Nanobody design against a GYD domain-containing protein

The target is a GYD domain-containing protein from Alphaproteobacteria.

Target sequence: MQFYLCQGNYTQDAIKNLVAHPEDRSKAVAKMCEDLGGKLHHFFMSFGEHDFTVVIELPDDDAAAALAMGTSAVGHVSGFKTTKLITPQQAVAAMTRGAKVQASLKPPKGK

Starting nanobody, numbered sequentially along the chain: EVQLVESGGGVVQPGGSLRLSCVASRILIKDHGMAWYRQTPGNQRDWLATITTSGSTHYADSVKGRFTVSRDNAKNTVYLQMNSLRPEDTALYYCRDLKDDYWGQGTLVTVSS

Backbone model:
Amino acid sequence: MQFYLCQGNYTQDAIKNLVAHPEDRSKAVAKMCEDLGGKLHHFFMSFGEHDFTVVIELPDDDAAAALAMGTSAVGHVSGFKTTKLITPQQAVAAMTRGAKVQASLKPPKGK
Amino acid sequence: EVQLVESGGGVVQPGGSLRLSCVASRILIKDHGMAWYRQTPGNQRDWLATITTSGSTHYADSVKGRFTVSRDNAKNTVYLQMNSLRPEDTALYYCRDLKDDYWGQGTLVTVSS
């Protein structure tokens, strides 16, 4: 299973509706994750560049793409961004492979 | 106090089949997504299959077409049918409750001649 950071904004109409009829949006997001075979880990409203900041776990990138496309198509969210997250253990493995890449690179000709 | 107990592991020849069971207690899985993982020594747990509350299934590419996840909510049990087993399927197999993040203790599957 893979981890993703999802961020975006509510449209003006969506915020107006949430103010008029307050609800816990994390329940809807949790169900979307479950329907895609995953899990919602954290849901936060964030009041800066993004209106929400969410950490989810999904089976693969295809599930993450489906969530992003489905969310964007509803029309109540704009600027939806998905960042692939890796665990510290995955990062260590990547660093090990990166050392081989570094060793095989030739410096640019400058002199 | 919630427990997930896997069973059905054992020794099987290559090309053989096994059916694993995961029995839950002190929760009702009808409202929970359930998943199967496996782990070889020195490696992280690998995700294999998920079954949603509605019965939709998802599979890792490495097992798609060979493994089938199913659920019987009346028996509070999730199954993993494993067909066409290979030596590389040798591992400790775990059941996971996705909603509350409970794990079983695992059942060992050994595929060898």
């Amino acid at each position: 299973m893979q981890f993703y950071l999802c961020q975006g904004n509510y449209t003006q109409d969506a915020i107006k509706n949430l103010v008029a009829h307050p609800e816990d949006r994390s329940k809807a997001v949790a169900k979307m994750c479950e329907d895609l075979g995953g899990k919602l880990h954290h849901f936060f409203m964030s009041f800066g560049e993004h209106d929400f900041t969410v950490v989810i776990e999904l089976p693969d990138d295809d599930a993450a793409a489906a969530l992003a496309m489905g969310t964007s198509a509803v029309g109540h969210v704009s600027g939806f961004k998905t960042t692939k997250l890796i665990t510290p253990q995955q990062a260590v493995a990547a660093m090990t492979r990166g050392a081989k890449v570094q060793a095989s690179l030739k410096p640019p000709k400058g002199k | 106090e919630v427990q997930l107990v896997e069973s059905g592991g054992g020794v099987v020849q290559p090309g053989g089949s096994l059916r694993l069971s995961c029995v839950a207690s002190r929760i009702l899985i009808k409202d929970h997504g359930m998943a199967w993982y496996r782990q070889t020594p020195g490696n992280q747990r690998d995700w294999l299959a998920t079954i949603t509350t509605s019965g939709s299934t998802h599979y890792a590419d490495s097992v798609k077409g060979r493994f089938t996840v199913s659920r019987d909510n009346a028996k509070n049990t999730v199954y993993l049918q494993m067909n066409s087993l290979r030596p590389e399927d040798t591992a400790l197999y775990y059941c996971r409750d996705l909603k509350d993040d409970y794990w079983g203790q695992g059942t060992l599957v050994t595929v060898s001649s």

Every structure and every effect on binding described here was computed, and none was measured.

1. L98W, in the nanobody's CDR3, greatly reduced predicted binding. Leu98 had made a backbone hydrogen bond to Lys39, on a strand of the target, whereas the tryptophan variant had no reliable binding pose. Tryptophan has the same backbone groups, so the likely problem was fitting its large, rigid ring this close to the target.

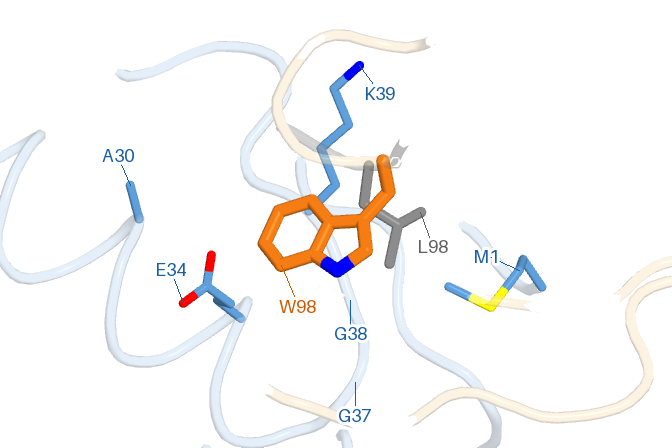
L98W near target Met1, Gly37, Gly38 and Lys39, with the old side chain in gray, the new one in orange and target residues in blue. Only one of the repeated predictions is pictured each time, with dashes for its possible hydrogen bonds; the discussion ignores those that don't recur across predictions.

2. With T50V, in CDR2, the modelled interface improved. Thr50 had rested against target Gly37, and Val50 kept that contact while also reaching Pro59. Valine has nearly the shape of threonine, with a methyl in place of the hydroxyl, which probably suits the nonpolar surface of these loop residues. The mutation was carried forward.

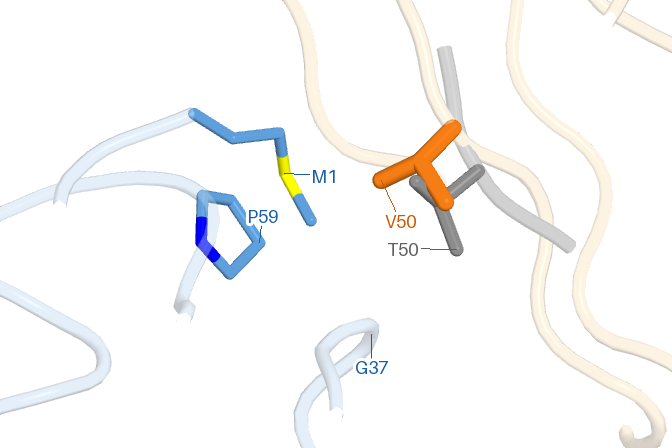
T50V with target Met1, Gly37 and Pro59.

3. R96S, in CDR3, was predicted to bind far more weakly than the best design so far. Arg96 had formed a salt bridge with Glu57 on a target strand, and with serine the complex could not be modelled confidently. Serine is short and uncharged, so the result suggests that this ion pair helps anchor the nanobody.

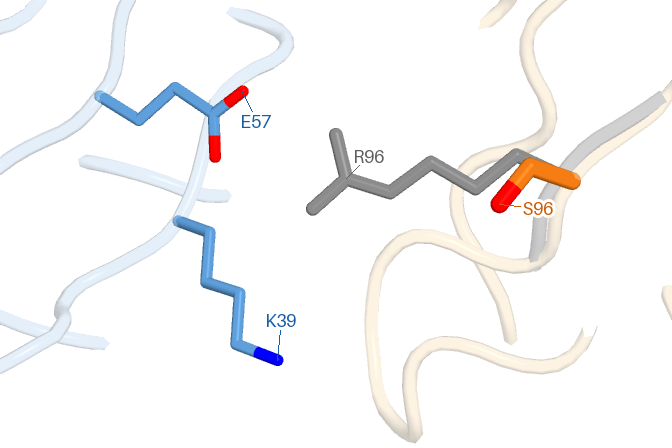
R96S laid onto the earlier design's pose, with target Lys39 and Glu57.

4. T52I, in CDR2, made the modelled interface deteriorate sharply. Thr52 had only grazed target Glu34 and Asp35, in a helix, and the nearby Gly37. The isoleucine variant found no dependable pose. Such light contacts do not explain so large a loss, though a bigger, hydrophobic side chain may sit poorly beside acidic residues.

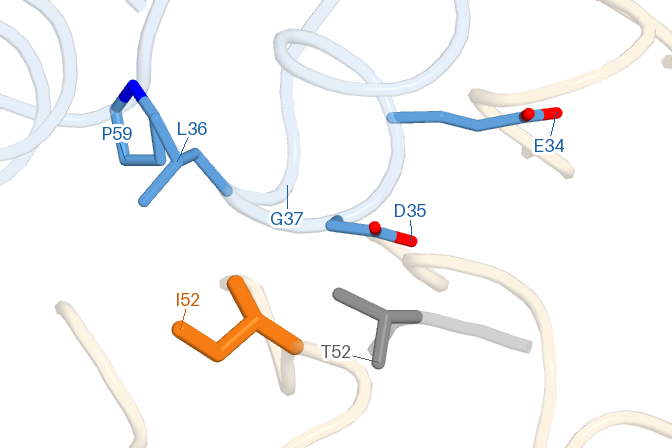
T52I with target Glu34, Asp35, Leu36, Gly37 and Pro59.

5. For the CDR3 pair R96S/D101E, predicted binding was greatly reduced. In the best design so far, Arg96 was salt-bridged to target Glu57 and Asp101 to target Lys39, but the double mutant could not be placed with confidence. R96S had done as much alone, so this round says little about the longer acid at position 101.

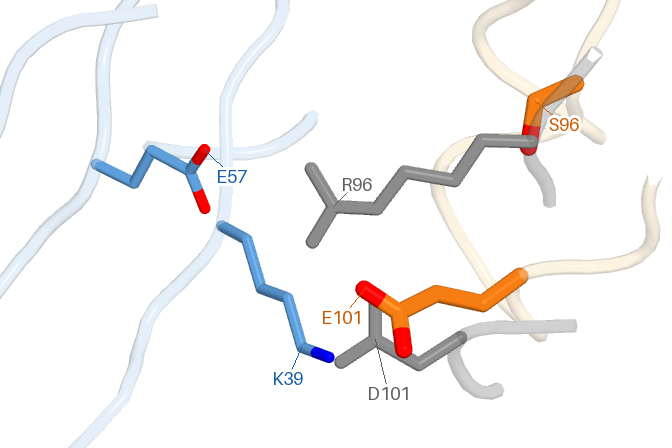
R96S/D101E with target Lys39 and Glu57.

6. L98H reduced predicted binding. Like the leucine, His98 lay against target Met1 and hydrogen-bonded to Lys39 through its backbone. The contacts changed in CDR2 instead, where Thr53 came up against target Glu34 and Val50 lost touch with Pro59. A polar ring may be a poorer neighbour for Met1 and may have shifted the nanobody a little.

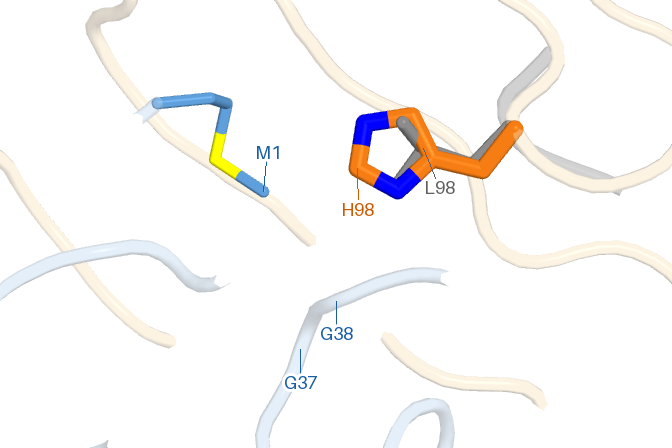
L98H with target Met1, Gly37 and Gly38.

7. The V50L variant was predicted to bind much more weakly. Val50 had fitted against target Gly37 and Pro59, while leucine left the binding mode uncertain. Both side chains are hydrophobic, which points to shape as the cause: leucine is longer and branches farther from the backbone, and the space over the glycine may be too shallow for it.

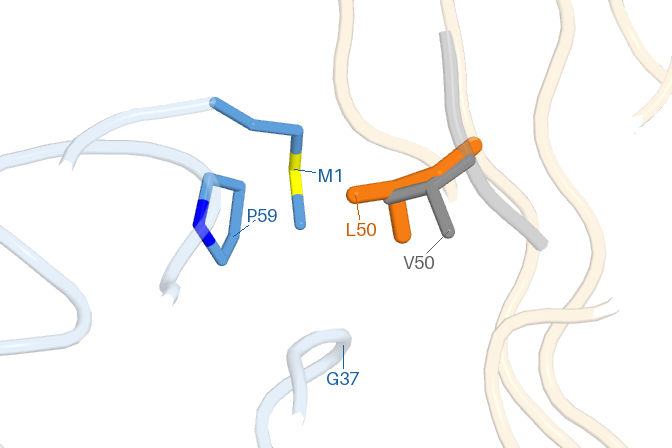
V50L with target Met1, Gly37 and Pro59.

8. Predicted binding dropped steeply with D101I. Asp101 had paired with the positive charge of target Lys39, and no convincing complex emerged once it was replaced. Isoleucine cannot form that salt bridge, which probably accounts for part of the loss, and its branched bulk may also have been awkward in CDR3.

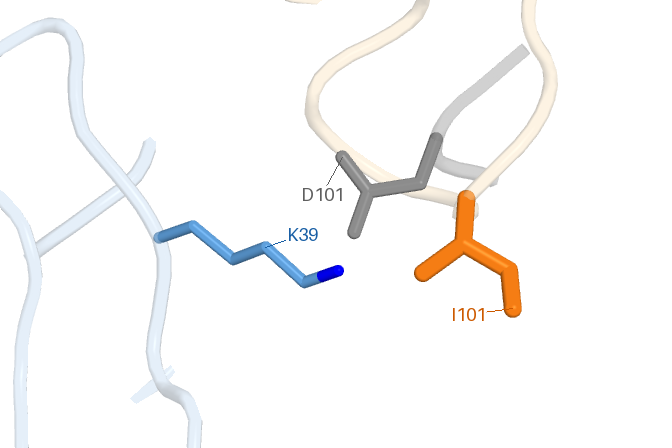
D101I with target Lys39.

9. H58L/K99Y, spanning CDR2 and CDR3, caused a large deterioration of the modelled interface. His58 had leaned on target Pro59, and Lys99 had only brushed target Lys39. The variant had no trustworthy pose. Losing a flat ring against the proline or adding a bulky one to CDR3 could be responsible, and the two cannot be separated here.

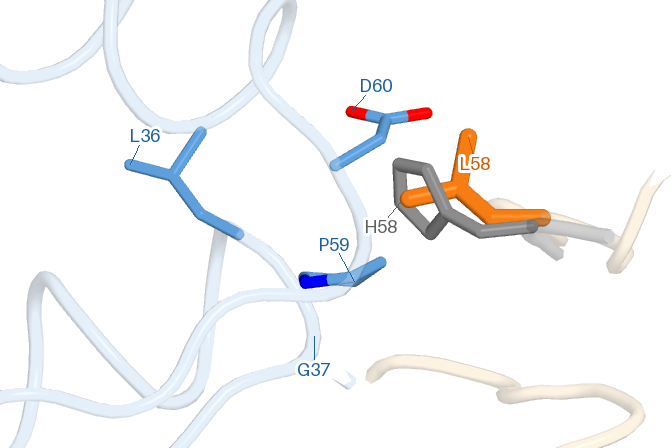
H58L, one of this round's mutations, with target Leu36, Gly37, Pro59 and Asp60.

10. V50P/L98M greatly reduced predicted binding. Val50 had covered target Gly37 and Pro59, and Leu98 had engaged Met1 and Lys39, but the new pair gave no well-defined complex. Proline removes a backbone NH and restricts the chain, so it could have distorted the start of CDR2. This round alone could not assign the loss to either mutation.

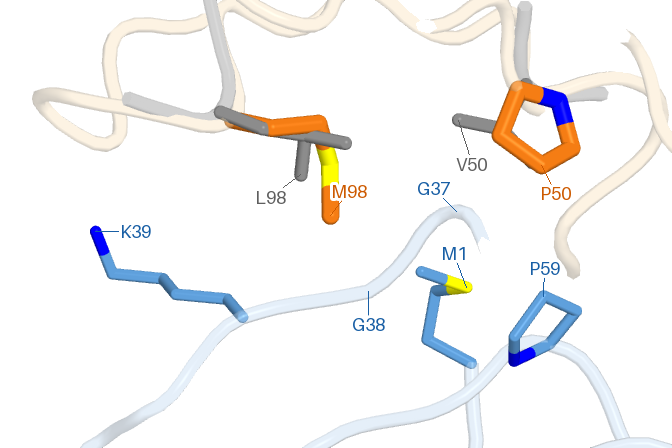
V50P/L98M with target Met1, Gly37, Gly38, Lys39 and Pro59.

11. With L98Y, the nanobody was predicted to bind far more weakly. Leucine's packing on target Met1 and its backbone bond to Lys39 gave way to an uncertain pose. Tryptophan, histidine and tyrosine had now all fared worse than leucine, the larger rings by the most, which suggests a site with little room for rigid side chains.

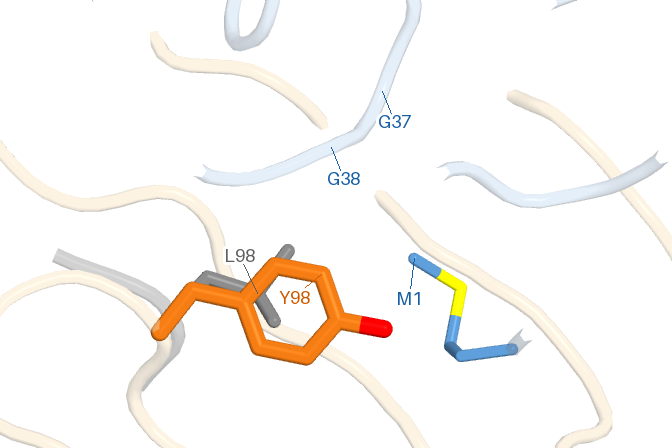
L98Y with target Met1, Gly37 and Gly38.

12. The modelled interface deteriorated severely with V50Y/K99R. Val50 had sat on target Gly37 and Pro59, Lys99 had been in marginal contact with Lys39, and the variant could not be positioned reliably. Tyrosine is the likelier cause, since even leucine seemed too large at position 50 and arginine preserves lysine's charge, but neither mutation was tested alone.

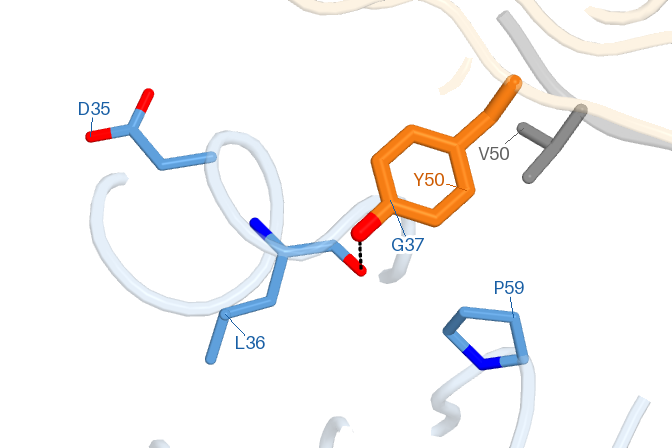
V50Y, one of this round's mutations, with target Asp35, Leu36, Gly37 and Pro59.

13. L98M on its own improved predicted binding. Met98 retained the packing on target Met1 and the backbone hydrogen bond to Lys39, and it added contact with Gly38. Methionine is hydrophobic, unbranched and flexible, so it can probably lie along this loop in a way that leucine and the rings cannot. The result also points to proline as the problem in round 10. L98M joined T50V in the best design so far.

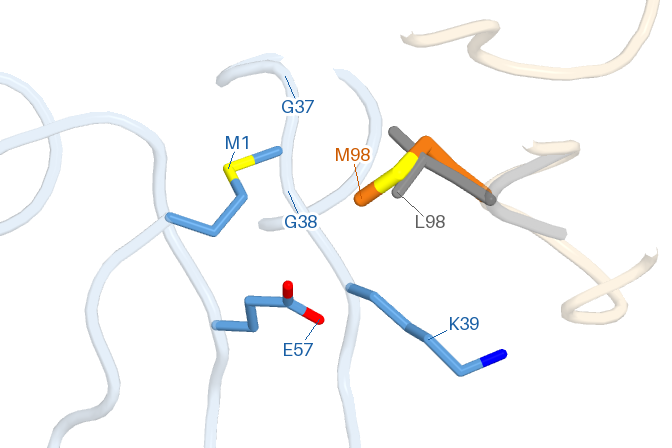
L98M with target Met1, Gly37, Gly38, Lys39 and Glu57.

14. S56R/H58F, both in CDR2, gave a design predicted to bind more tightly. Ser56 had made no lasting contact, whereas Arg56 hydrogen-bonded to the backbone of target Asp35. His58 had touched only Pro59, while Phe58 spread across Leu36, Gly37 and Pro59. The unchanged Thr53 also gained packing and hydrogen bonds with target Glu34.

Arginine's reach and charge plausibly suit the acidic end of the helix, and phenylalanine offers a nonpolar face to the patch beside it. Neither mutation can take the credit alone, and both were kept.

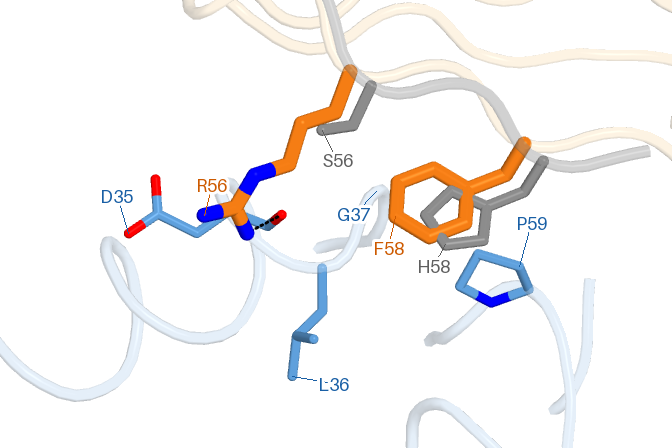
S56R/H58F with target Asp35, Leu36, Gly37 and Pro59.

15. Predicted binding was reduced by D101V. Val101 still packed against target Lys39 but lacked the salt bridge that aspartate had made. The nanobody's Arg96 also no longer sat close to the like-charged Lys39, yet any relief from that repulsion was apparently not enough to compensate. The contacts do not show why the loss was milder than with isoleucine, which was tried on an earlier design.

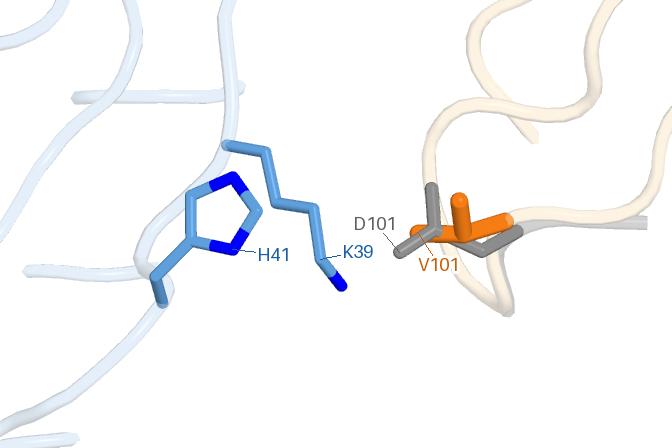
D101V with target Lys39 and His41.

16. M98W left the nanobody predicted to bind much more weakly. Met98 had nestled against target Met1 and Gly38 with its backbone bonded to Lys39, and tryptophan again produced no credible pose. Even with the remodelled CDR2, the site seemed unable to accommodate so large a ring.

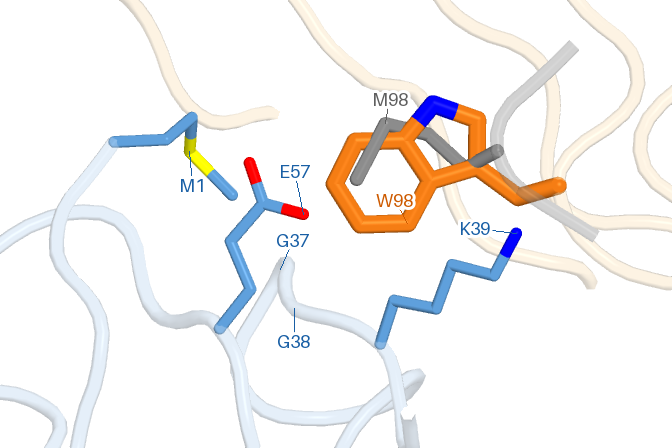
M98W with target Met1, Gly37, Gly38, Lys39 and Glu57.

The best design overall came from round 14 and carried T50V/S56R/H58F/L98M. Its interface was modelled with confidence, and its predicted binding was greatly improved over the starting nanobody.

Final sequence: EVQLVESGGGVVQPGGSLRLSCVASRILIKDHGMAWYRQTPGNQRDWLAVITTSGRTFYADSVKGRFTVSRDNAKNTVYLQMNSLRPEDTALYYCRDMKDDYWGQGTLVTVSS

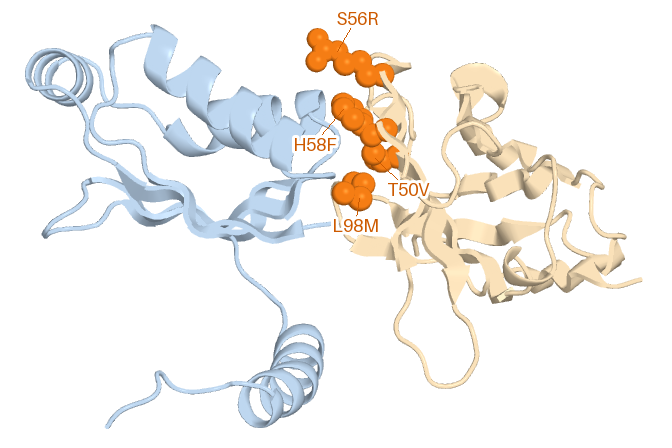
The whole final complex, with the target in pale blue, the nanobody in pale orange and the side chains that differ from the start as orange spheres.

The predictions favor a binder that fits closely over the target's Met1, Leu36, Gly37, Gly38 and Pro59, with polar and charged partners around that patch. In the nanobody, this means a compact valine at position 50 over Gly37 and a flexible methionine at 98 against Met1 and Gly38. Phe58 covers Leu36, Gly37 and Pro59, and framework Trp47 lies on Met1 and Pro59.

In CDR3, they favor a long positive side chain at 96 for target Glu57 and aspartate at 101 for target Lys39, which also hydrogen-bonds to the backbone at nanobody positions 98 and 99. In CDR2, Thr52 and Thr53 meet target Glu34, and Arg56 reaches the backbone of Asp35, although Arg56 and Phe58 are supported only as a pair. Framework Gln44 hydrogen-bonds to target Gln89, but its contribution, like those of Trp47 and Thr53, was not tested by mutation.

The predictions argue against rings at 98, side chains larger than valine at 50, isoleucine at 52 and the loss of either salt bridge. Proline at 50 is probably unsuitable too, while position 99 was changed only alongside other mutations and remains an open question.